A workshop on an antibody surface: fitting heavy and light chains to an HPr family phosphocarrier protein

The target is a bacterial HPr family phosphocarrier protein, a small protein of the sugar uptake machinery. The site is a chemical patchwork. Helices supply small and nonpolar residues (Val23, Ala29, Ile51, Val76, Ala80) beside the charged side chains of Arg30 and Glu83, while loops add Phe31, Asn47, Lys49 and Ser50. A binder must cover greasy patches, answer charges of both signs and satisfy polar groups, all at once.

The binder is an antibody Fv. Prefixes H: and L: mark its heavy and light chains; residues without a prefix belong to the target. Numbering simply runs along each chain as shown. All structures and binding outcomes here come from a structure prediction model; none is measured, and whether any design really binds is unknown.

Target sequence: MEHITESVLIQNKFGLHARAASVFVHTAARFSSEIKIGRNGDNDFVNGKSILGVLCMAVSPGNKIIIRAIGKDARVAMDALIELVNNKFGEEE

Starting binder: VH: QVQLQQSGGGLVQPGGSMKIFCAASGFISSFPFMDWVRQSPEKGLEWVAEILSEENDGETYYAESVKGRFTITRDDSKSRMSLQMNSLRAEDTGIYYCSGFDEEIMYWGQGTTVTVSS VL: DIQLTQTPLSLPVSLGDQASISCRSSQSFVGKYTSELIHWYLQKPGQSPKLLIYKASELASGVPDRFSGSGSGTDFTLKISSVEAEDLGVYFCSQIFLPLTFGGGTKLEIK

This is the structural model for those sequences.
């Protein structure tokens, strides 16, 4: 069972809110691995597959989040989530 | 072995309603998400709706063609999922499959035929 | 939405032939990783689809090694090195991001 932790910068215009949070949650839900996310430097992590949890983080552009993935598909899940964030959740800005 | 068993379906007039069901058997504790996918000769395989596990707030998603008319629900304690279909149209006719994802494997039910005929 | 285009729509073969089926995605907000989340299914007459290949190239349990999958970016291929009678049916590619989408199918049939 793999345990992977990565940090990624939120770069889209509106940050991790409504649409971006929904896309993140849906992407995370594709994988069997447990997904947790938190703000950089924070000890509190939320379920990355929970829309309510992710929305409550209210992460603004220019801030990093920490993603934890635990499970058989943790590497594939992490790679998909990092690419999603780096592609600004499919937003043009 | 995990099996998805479907029930319900049949003939219904346009504008009518119908509910179809999917139950999991075996040792699957939960599916992170479950879907309804329908198949028709005209459109092939077409995604209809998805619901996340109750652990993940039971979030639901719908294809635009069914939004507002169909309601997906699941009861994880009973390993059941259902699709309530209202205001049915001829183009909703097809074979409806439930599917569930667990540990990189997609399980499919046997299919349930829904015929909407005017 | 991510559209998946399969070619050919019909693929007549003789037993023992090599077969190749293409799936091209239109676009994805998760471009590189969309290739890793492309799945292939075989549907035989009167049956539900059955998973053959997941993550573009991984064989599902019980699938013979004459099947292979490859591809990256927007272009994906399923190959059968030597077609057998039980391989006949309709092949679909799919991707798992919402809205979930499927290719139009490729019917593998004997001449």
């Amino acid at each position: 069972m793999e345990h992977i932790t990565e940090s990624v910068l939120i770069q889209n215009k509106f940050g991790l809110h409504a649409r971006a949070a929904s896309v993140f949650v849906h992407t995370a839900a594709r994988f069997s691995s447990e997904i947790k996310i938190g703000r950089n430097g924070d000890n509190d992590f939320v379920n990355g597959k929970s829309i309510l949890g992710v929305l409550c983080m209210a992460v603004s552009p220019g801030n990093k989040i920490i993603i934890r993935a635990i499970g058989k598909d943790a590497r594939v899940a992490m790679d998909a989530l990092i690419e999603l964030v780096n592609n600004k959740f499919g937003e043009e800005e | 072995q995990v099996q998805l068993q479907q029930s319900g379906g049949g003939l219904v007039q346009p504008g009518g309603s119908m509910k179809i069901f999917c139950a999991a058997s075996g040792f699957i504790s939960s599916f992170p998400f479950m879907d309804w996918v329908r198949q028709s000769p005209e459109k092939g395989l077409e995604w209809v709706a998805e619901i996340l596990s109750e652990e993940n707030d039971g979030e639901t998603y719908y294809a635009e063609s069914v939004k507002g008319r169909f309601t997906i629900t699941r009861d994880d304690s009973k390993s059941r999922m259902s699709l309530q279909m209202n205001s049915l149209r001829a183009e909703d006719t097809g074979i409806y499959y439930c599917s569930g994802f667990d540990e990189e494997i997609m399980y499919w039910g046997q299919g349930t035929t829904v015929t909407v005929s005017s | 939405d991510i559209q998946l285009t399969q070619t050919p729509l019909s693929l007549p073969v003789s037993l023992g032939d090599q077969a190749s089926i293409s799936c091209r995605s239109s676009q994805s907000f998760v471009g590189k990783y969309t290739s890793e989340l492309i799945h292939w299914y075989l549907q035989k007459p009167g049956q539900s689809p059955k998973l053959l290949i997941y993550k573009a190239s991984e064989l599902a349990s019980g699938v013979p090694d004459r099947f292979s999958g490859s591809g990256s970016g927007t272009d994906f291929t399923l190959k059968i090195s030597s077609v057998e009678a039980e391989d006949l049916g309709v092949y679909f590619c799919s991707q798992i991001f919402l809205p979930l989408t499927f290719g139009g199918g490729t019917k593998l049939e004997i001449k």

Each step alters the current lead, which is the starting binder at first. A variant replaces the lead only if it is predicted to bind better.

Step 1. Three mutations go in together: H:Phe33 to Gln in CDR-H1, H:Phe101 to Gln in CDR-H3 and L:Lys32 to Tyr in CDR-L1. H:Phe33 rests against Ala29 and Arg30, H:Phe101 lightly touches Arg30, Phe31 and Ser32, and L:Lys32 grazes Glu83. If all three went into the binder, would the complex be more or less stable?

Result: Less stable, by prediction, and the lead stays as it was. The model finds no clear placement for the variant, so its contacts cannot be read. Swapping two aromatic rings for polar Gln probably weakens the nonpolar cover, though the three changes cannot be separated.

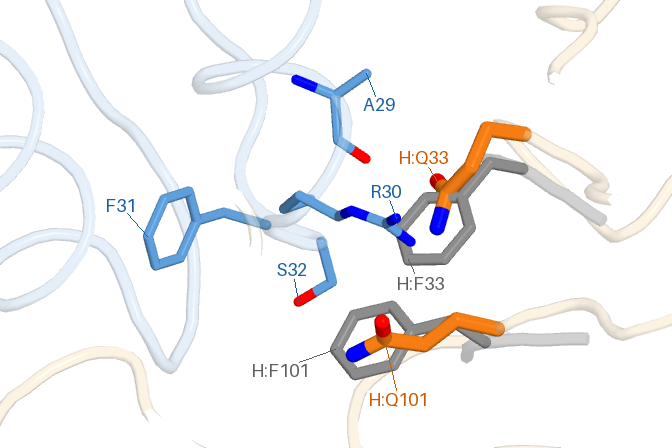
H:Phe33 to Gln and H:Phe101 to Gln near target Ala29, Arg30, Phe31 and Ser32, with the old side chains gray, the new ones orange and the target's residues blue. Each close-up shows one of several predicted models, with close polar atoms joined by dashes; the text goes by what most predictions agree on, which may be fewer bonds.

Step 2. The mutations are H:Glu55 to Phe in CDR-H2, with L:Gly31 to Pro and L:Tyr33 to Asp in CDR-L1. H:Glu55 just reaches Asn47, the backbone of L:Gly31 hydrogen-bonds to Glu83, and L:Tyr33 lies against Asp79, Ala80 and Glu83. Is this variant better, worse or the same as the current lead for binding the target?

Result: Worse, the model predicts; the lead is kept. Again no placement is reliable. One likely contributor is L:Asp33, which brings a negative charge to a spot lined by the acidic Asp79 and Glu83.

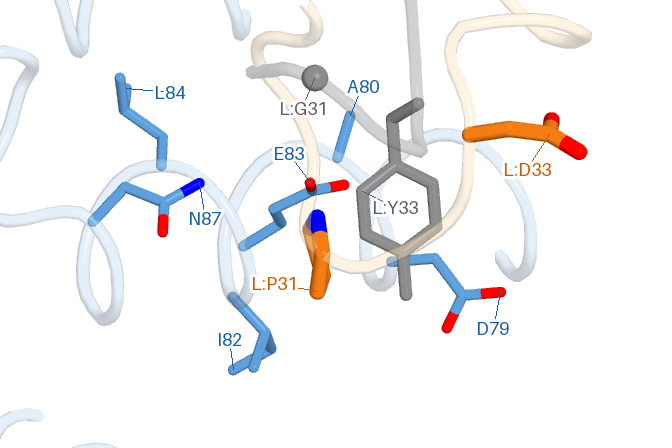
L:Tyr33 to Asp and L:Gly31 to Pro, laid onto the earlier design's pose, near target Asp79, Ala80, Ile82, Glu83, Leu84 and Asn87.

Step 3. A single mutation: H:Asn56 to Trp in CDR-H2. H:Asn56 hydrogen-bonds to Asn47 and sits against Lys49. What is the net effect on binding when the current lead is altered this way?

Result: A predicted net loss in binding, so H:Asn56 stays. The variant's pose is uncertain. Trp is far bulkier than Asn and has no amide, so the polar link to Asn47 is probably lost.

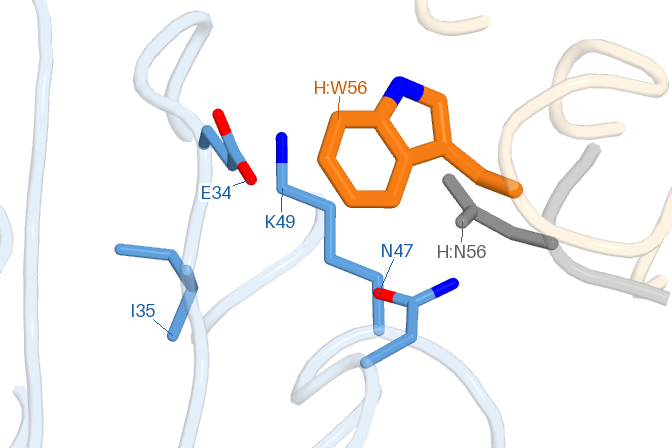
H:Asn56 to Trp near target Glu34, Ile35, Asn47 and Lys49.

Step 4. The mutations are H:Glu55 to Gln, H:Phe101 to Arg and L:Val30 to Lys. The first residue touches Asn47 lightly, the second does the same with Arg30, Phe31 and Ser32, and L:Val30, in CDR-L1, rests on Glu83. Tighter or looser binding after these three?

Result: Looser, by prediction, and none of the three is carried forward. The model does not settle on a pose. H:Arg101 would place a positive charge near Arg30, which may be part of the trouble; L:Lys30, oppositely charged to Glu83, does not rescue the set.

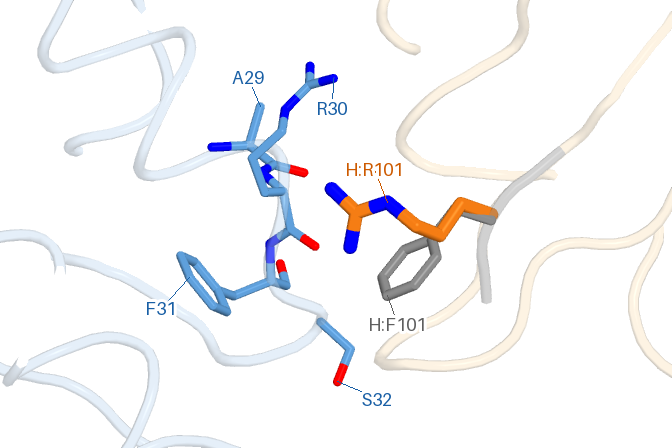
H:Phe101 to Arg, laid onto the earlier design's pose, near target Ala29, Arg30, Phe31 and Ser32.

Step 5. The mutations are H:Glu55 to Lys, L:Gly31 to Leu and L:Tyr33 to Ala. As before, H:Glu55 skims Asn47, the backbone of L:Gly31 hydrogen-bonds to Glu83, and L:Tyr33 covers Asp79, Ala80 and Glu83. How do these substitutions alter the interaction between binder and target?

Result: The interaction is predicted to be greatly enhanced, and all three mutations enter the new lead. Yet the new contacts are slim: H:Lys55 still only skims Asn47, L:Leu31 brushes Glu83, and L:Ala33 brushes Val76 and Asp79. These contacts do not explain so large a gain, nor show which mutation earns it.

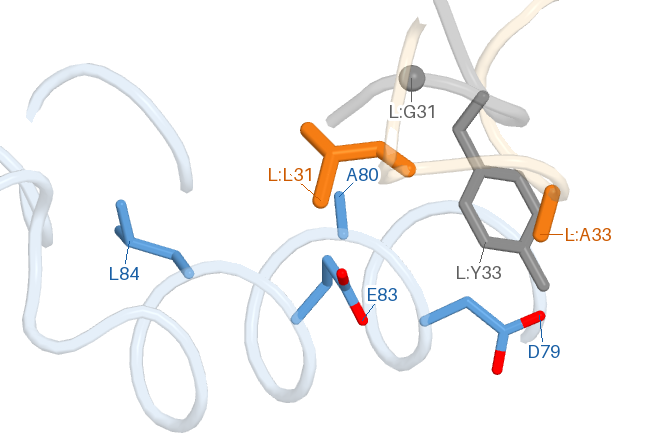
L:Tyr33 to Ala and L:Gly31 to Leu, with the old binder laid onto the new pose, near target Asp79, Ala80, Glu83 and Leu84.

Step 6. The mutations are H:Phe33 to Ile, L:Leu31 to Ile and L:Phe97 to Leu, the last in CDR-L3. H:Phe33 sits on Arg30, L:Leu31 brushes Glu83, and L:Phe97 covers Thr27 and Arg30. How do these changes affect binding to the target?

Result: They are predicted to erode it badly, so the lead is unchanged. No trustworthy pose emerges. Two aromatic side chains become smaller aliphatic ones, a likely loss of cover over Arg30, but the test does not isolate either.

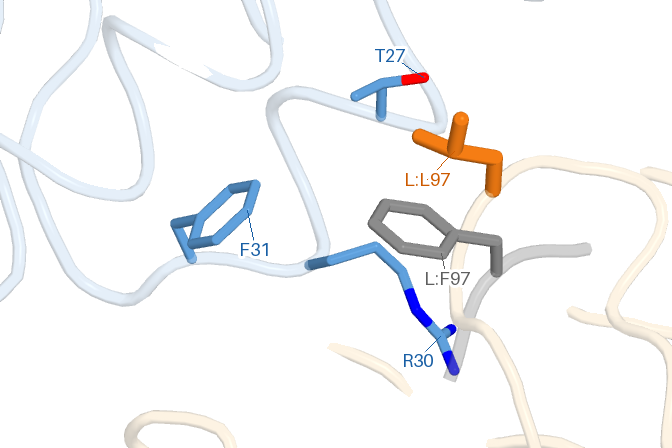
L:Phe97 to Leu near target Thr27, Arg30 and Phe31.

Step 7. One mutation: L:Glu36 to Asn in CDR-L1. L:Glu36 makes no lasting contact with the target. If Asn went in, would the complex be more or less stable?

Result: Less stable, by prediction, and L:Glu36 remains. L:Asn36 makes slight contact with Val76, and the backbone of L:Ile96 gains a hydrogen bond to Arg30. Nothing in these contacts accounts for the loss.

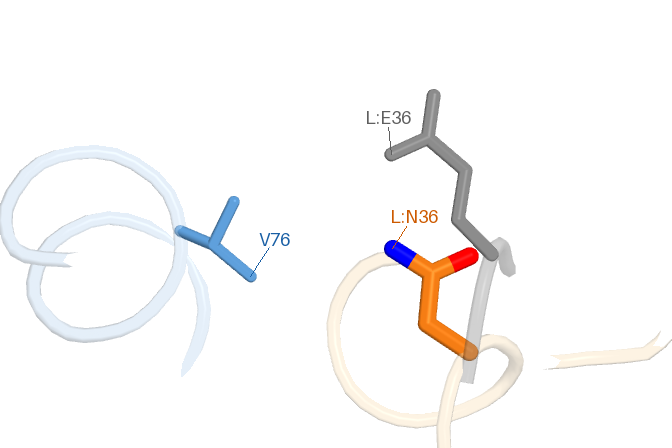
L:Glu36 to Asn near target Val76.

Step 8. One mutation: H:Glu59 to Val in CDR-H2. H:Glu59 lies against Ile51. Is the variant better, worse or the same as the current lead?

Result: Much worse, the model predicts; H:Glu59 is kept. H:Val59 holds no lasting contact with the target. Val is nonpolar, like Ile51, but it is shorter than Glu and probably falls short of the surface.

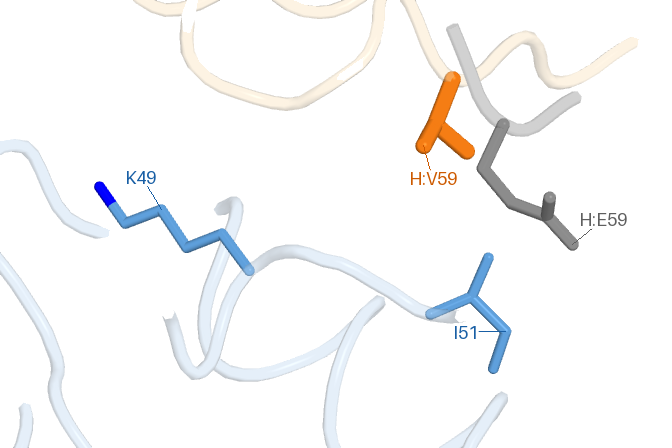
H:Glu59 to Val near target Lys49 and Ile51.

Step 9. H:Asn56 to Trp is tested once more, now on the lead from step 5. H:Asn56 still hydrogen-bonds to Asn47 and sits against Lys49. What is the net effect on binding?

Result: A large net loss, by prediction, and the lead stands. The pose is unclear here too. The inference from step 3 still fits: a bulky ring is a poor substitute for a small amide beside Asn47.

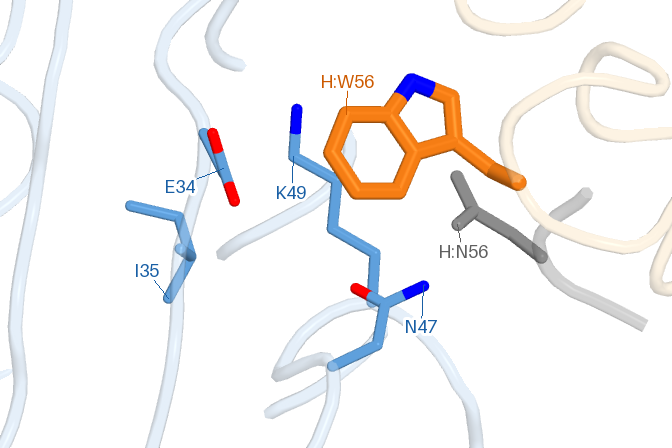
H:Asn56 to Trp, on the later lead, near target Glu34, Ile35, Asn47 and Lys49.

Step 10. The mutations are H:Glu50 to Tyr in CDR-H2, with L:Val30 to Lys and L:Leu31 to Tyr. H:Glu50 forms a salt bridge with Arg30, L:Val30 rests on Glu83, and L:Leu31 brushes the same residue. Tighter or looser binding?

Result: Much looser, the model predicts, and all three are dropped. No placement is dependable. Tyr carries no negative charge to pair with Arg30, a probable cost, although the other two changes may share the blame.

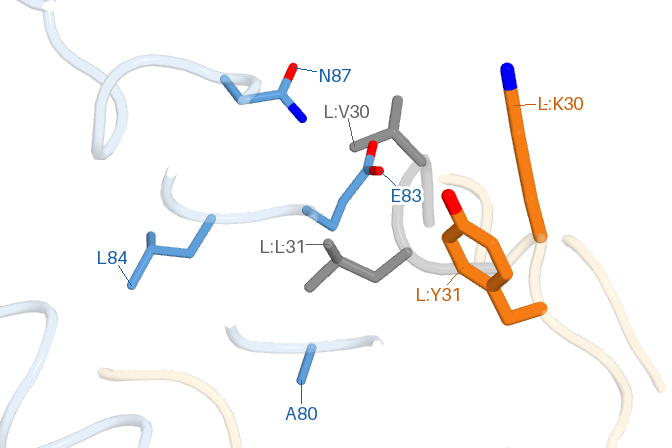
L:Leu31 to Tyr and L:Val30 to Lys, laid onto the earlier design's pose, near target Ala80, Glu83, Leu84 and Asn87.

Step 11. The mutations are H:Phe101 to His, L:Leu31 to Ile and L:Glu36 to Asn. H:Phe101 touches Arg30 lightly, L:Leu31 brushes Glu83, and L:Glu36 has no lasting contact. How do these substitutions alter the interaction?

Result: It is predicted to be greatly enhanced, and all three join the lead. L:Ile31 now sits firmly against Asp79 and Glu83, while H:His101 and L:Asn36 hold no steady contact. Elsewhere, H:Glu50 gains a hydrogen bond to His26, H:Glu59 one to Ser22, and H:Tyr61 one to the backbone of Ser22. The added polar contacts plausibly help, but the mutation behind them cannot be identified. L:Glu36 to Asn alone was predicted to hurt the previous lead.

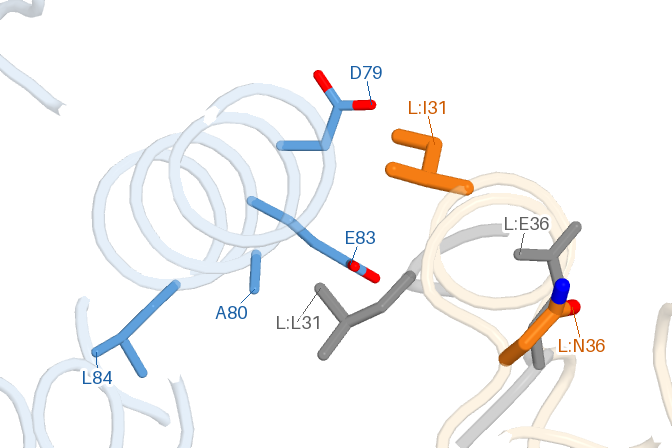
L:Leu31 to Ile and L:Glu36 to Asn near target Asp79, Ala80, Glu83 and Leu84.

Step 12. The mutations are H:Phe33 to Met, H:Asp57 to Gly in CDR-H2 and L:Thr34 to Val in CDR-L1. H:Phe33 covers Ala29 and Arg30. H:Asp57 hydrogen-bonds to Ser50 and to the backbone of Leu52, and also lies against Leu52. L:Thr34 grazes Val76 and Asp79. How does binding change?

Result: It is predicted to be badly eroded, so the lead stays. The pose is unresolved. Gly has no side chain with which to replace the hydrogen bonds of H:Asp57, a likely part of the loss.

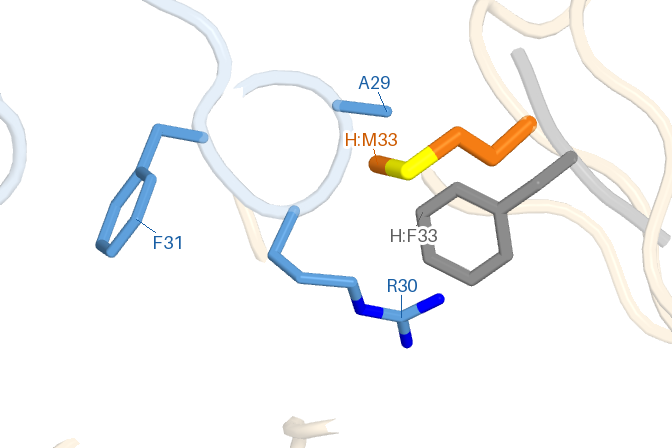
H:Phe33 to Met near target Ala29, Arg30 and Phe31.

Step 13. One mutation: H:Asp57 to Asn. H:Asp57 has the same contacts with Ser50 and Leu52 as in step 12. Would the complex be more or less stable?

Result: Much less stable, by prediction, and H:Asp57 is retained. The model offers no firm pose. Asn is nearly the same size and still polar, so the missing negative charge is the likely cause.

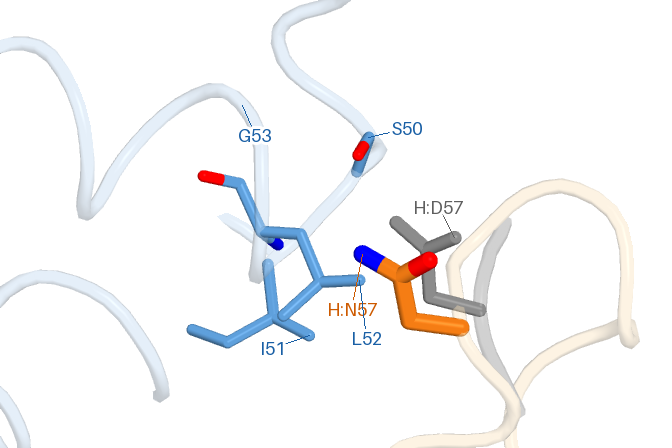
H:Asp57 to Asn, laid onto the earlier design's pose, near target Ser50, Ile51, Leu52 and Gly53.

Step 14. The mutations are H:Glu50 to Met, H:Asp57 to Gly and L:Thr34 to Ile. H:Glu50 hydrogen-bonds to His26 and pairs with Arg30, H:Asp57 holds Ser50 and Leu52, and L:Thr34 grazes Val76 and Asp79. Better, worse or the same as the current lead?

Result: Worse, the model predicts, and the lead is unchanged. The binder shifts on the target. H:Met50 sits against Ala29 and Arg30, L:Ile34 rests on Ala80, and H:Gly57 only skims Asn47. H:Asp35 forms a new salt bridge with Arg30, but H:Asn56 loses Asn47 and H:Glu59 loses both Ser22 and Ile51. The new contacts probably do not repay the polar ones given up.

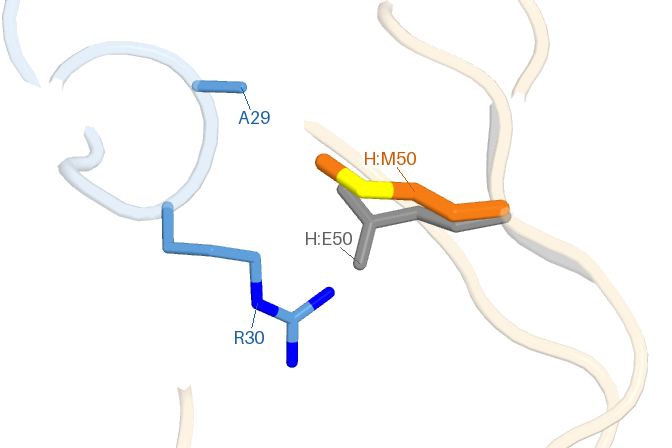
H:Glu50 to Met, with the old binder laid onto the new pose, near target Ala29 and Arg30.

Step 15. The mutations are L:Lys32 to Asn, L:Leu37 to Arg and L:Phe97 to Ile. L:Lys32 has no lasting contact, L:Leu37, in CDR-L1, rests on Phe31, and L:Phe97 covers Thr27 and Ala80. What is the net effect on binding?

Result: A large predicted net loss, and none is kept. No pose can be trusted. Placing a charged Arg where Leu met the nonpolar Phe31 may contribute, but the three changes are not separated.

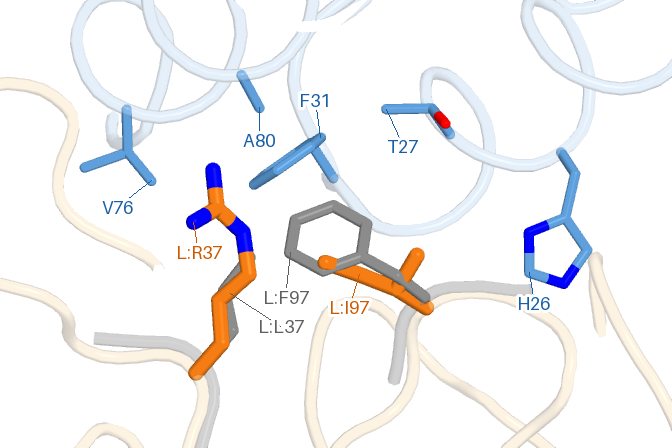
L:Phe97 to Ile and L:Leu37 to Arg, laid onto the earlier design's pose, near target His26, Thr27, Phe31, Val76 and Ala80.

Step 16. One mutation: L:Ile96 to Trp in CDR-L3. L:Ile96 sits against Arg30. Tighter or looser binding?

Result: Tighter, by prediction, and L:Trp96 enters the lead. Its own contacts are light, just touching His26 and Arg30. Around it, L:Ala33 settles on Ala80, L:Asn36 on Val76, and L:Leu37 moves from Phe31 to Arg30, while L:Ile31 lets go of Asp79. The large ring may help by resettling its neighbors rather than by its own grip.

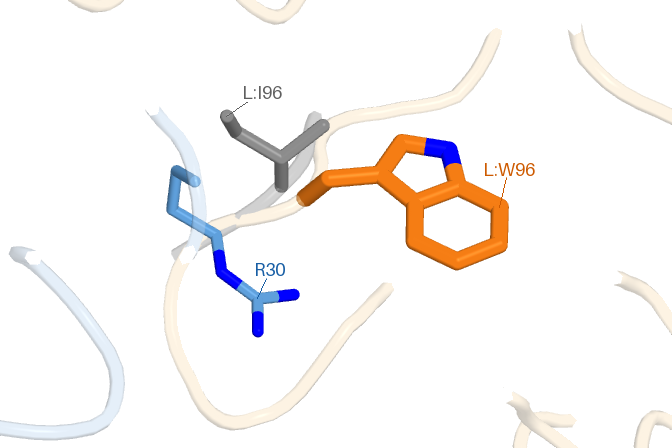
L:Ile96 to Trp near target Arg30.

Step 17. The mutations are H:Phe33 to Leu, L:Asn36 to Ile and L:Leu100 to Phe, the last in CDR-L3. H:Phe33 covers Ala29 and Arg30, L:Asn36 rests on Val76, and L:Leu100 grazes His26. How do these substitutions alter the interaction?

Result: It is predicted to be greatly diminished, and the lead holds. H:Leu33 keeps both of its neighbors, L:Ile36 moves to Phe31, and L:Phe100 grazes Arg30. H:Glu103 gains a salt bridge with Lys72, but H:Glu59 and H:Tyr61 lose their hydrogen bonds to Ser22, and H:Asp57 leaves Leu52. Those losses probably matter, though no single mutation can be blamed.

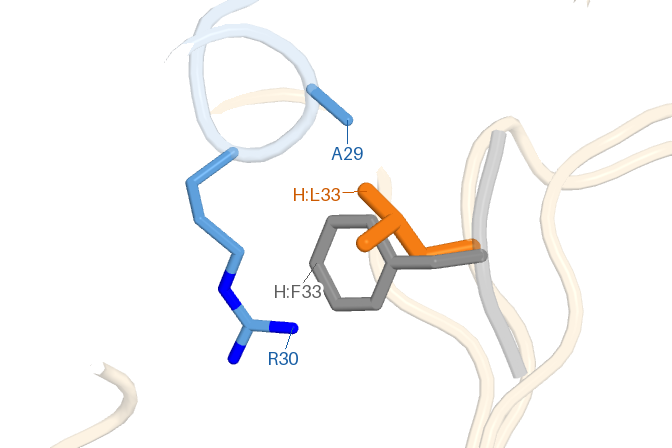
H:Phe33 to Leu near target Ala29 and Arg30.

Step 18. One mutation: H:Asn56 to His. H:Asn56 hydrogen-bonds to Asn47 and sits against Lys49. How does binding change?

Result: It is predicted to be badly eroded, so H:Asn56 stays. H:His56 still lies against Lys49 and hydrogen-bonds to its backbone, but the link to Asn47 is gone. L:Trp96 grips Arg30 more fully, yet H:Leu52 loses Ala29 and H:Asp57 loses Leu52. His is larger than Asn and lacks its amide, which probably costs the fit at Asn47.

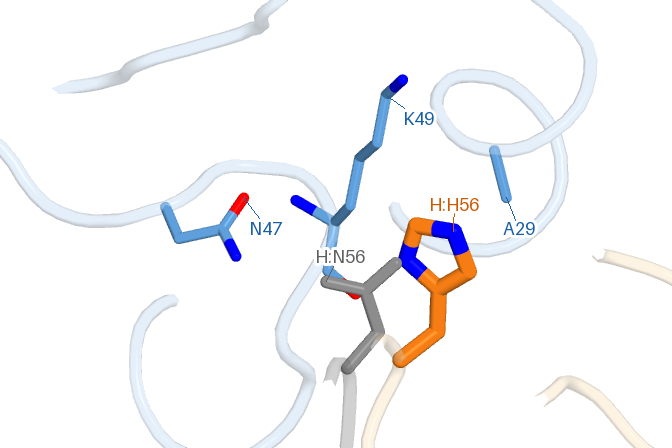
H:Asn56 to His near target Ala29, Asn47 and Lys49.

The best design overall is therefore the lead from step 16, predicted to bind far better than the starting binder. It carries H:Glu55 to Lys, H:Phe101 to His, L:Gly31 to Ile (by way of Leu), L:Tyr33 to Ala, L:Glu36 to Asn and L:Ile96 to Trp.

Final binder: VH: QVQLQQSGGGLVQPGGSMKIFCAASGFISSFPFMDWVRQSPEKGLEWVAEILSEKNDGETYYAESVKGRFTITRDDSKSRMSLQMNSLRAEDTGIYYCSGHDEEIMYWGQGTTVTVSS VL: DIQLTQTPLSLPVSLGDQASISCRSSQSFVIKATSNLIHWYLQKPGQSPKLLIYKASELASGVPDRFSGSGSGTDFTLKISSVEAEDLGVYFCSQWFLPLTFGGGTKLEIK

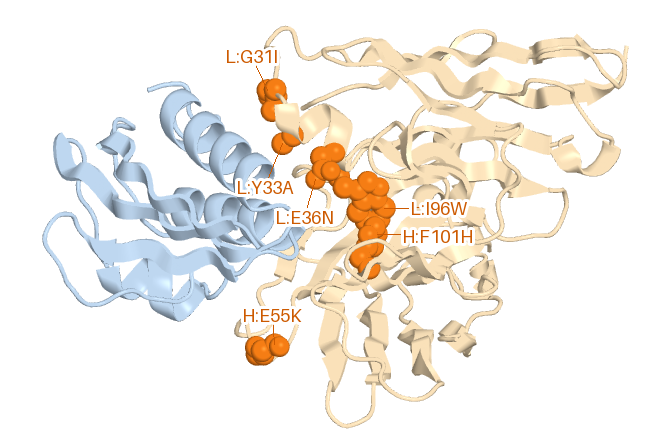
The whole final complex, with the target pale blue, the binder pale orange and the side chains that differ from the start shown as orange spheres.

What does this target want from a binder? The predictions favor a heavy chain that keeps its polar and acidic anchors. Position H:56 wants a small amide: Trp and His, each tested alone, both lose. H:57 wants Asp, since even Asn alone loses heavily, and H:59 wants Glu rather than Val. An acid at H:50 suits Arg30 and His26, and an aromatic ring at H:33 suits Ala29 and Arg30, but replacements at these two were only tried in company, so that advice is less certain.

On the light chain, the predictions favor Trp at L:96, the one gain seen from a single mutation. Aliphatic Ile at L:31 and small Ala at L:33 belong to winning sets, near Glu83 and Ala80, though Ile at L:31 also appeared in a losing one. Asn at L:36 depends on its surroundings, losing alone but winning in a set. Phe at L:97 is best left in place, as both sets that replaced it lost.

What to avoid, with the doubt that grouped mutations bring, is extra acid near Asp79 and Glu83, extra positive charge near Arg30, and any change that costs the hydrogen bonds to Ser22, Asn47 and Ser50.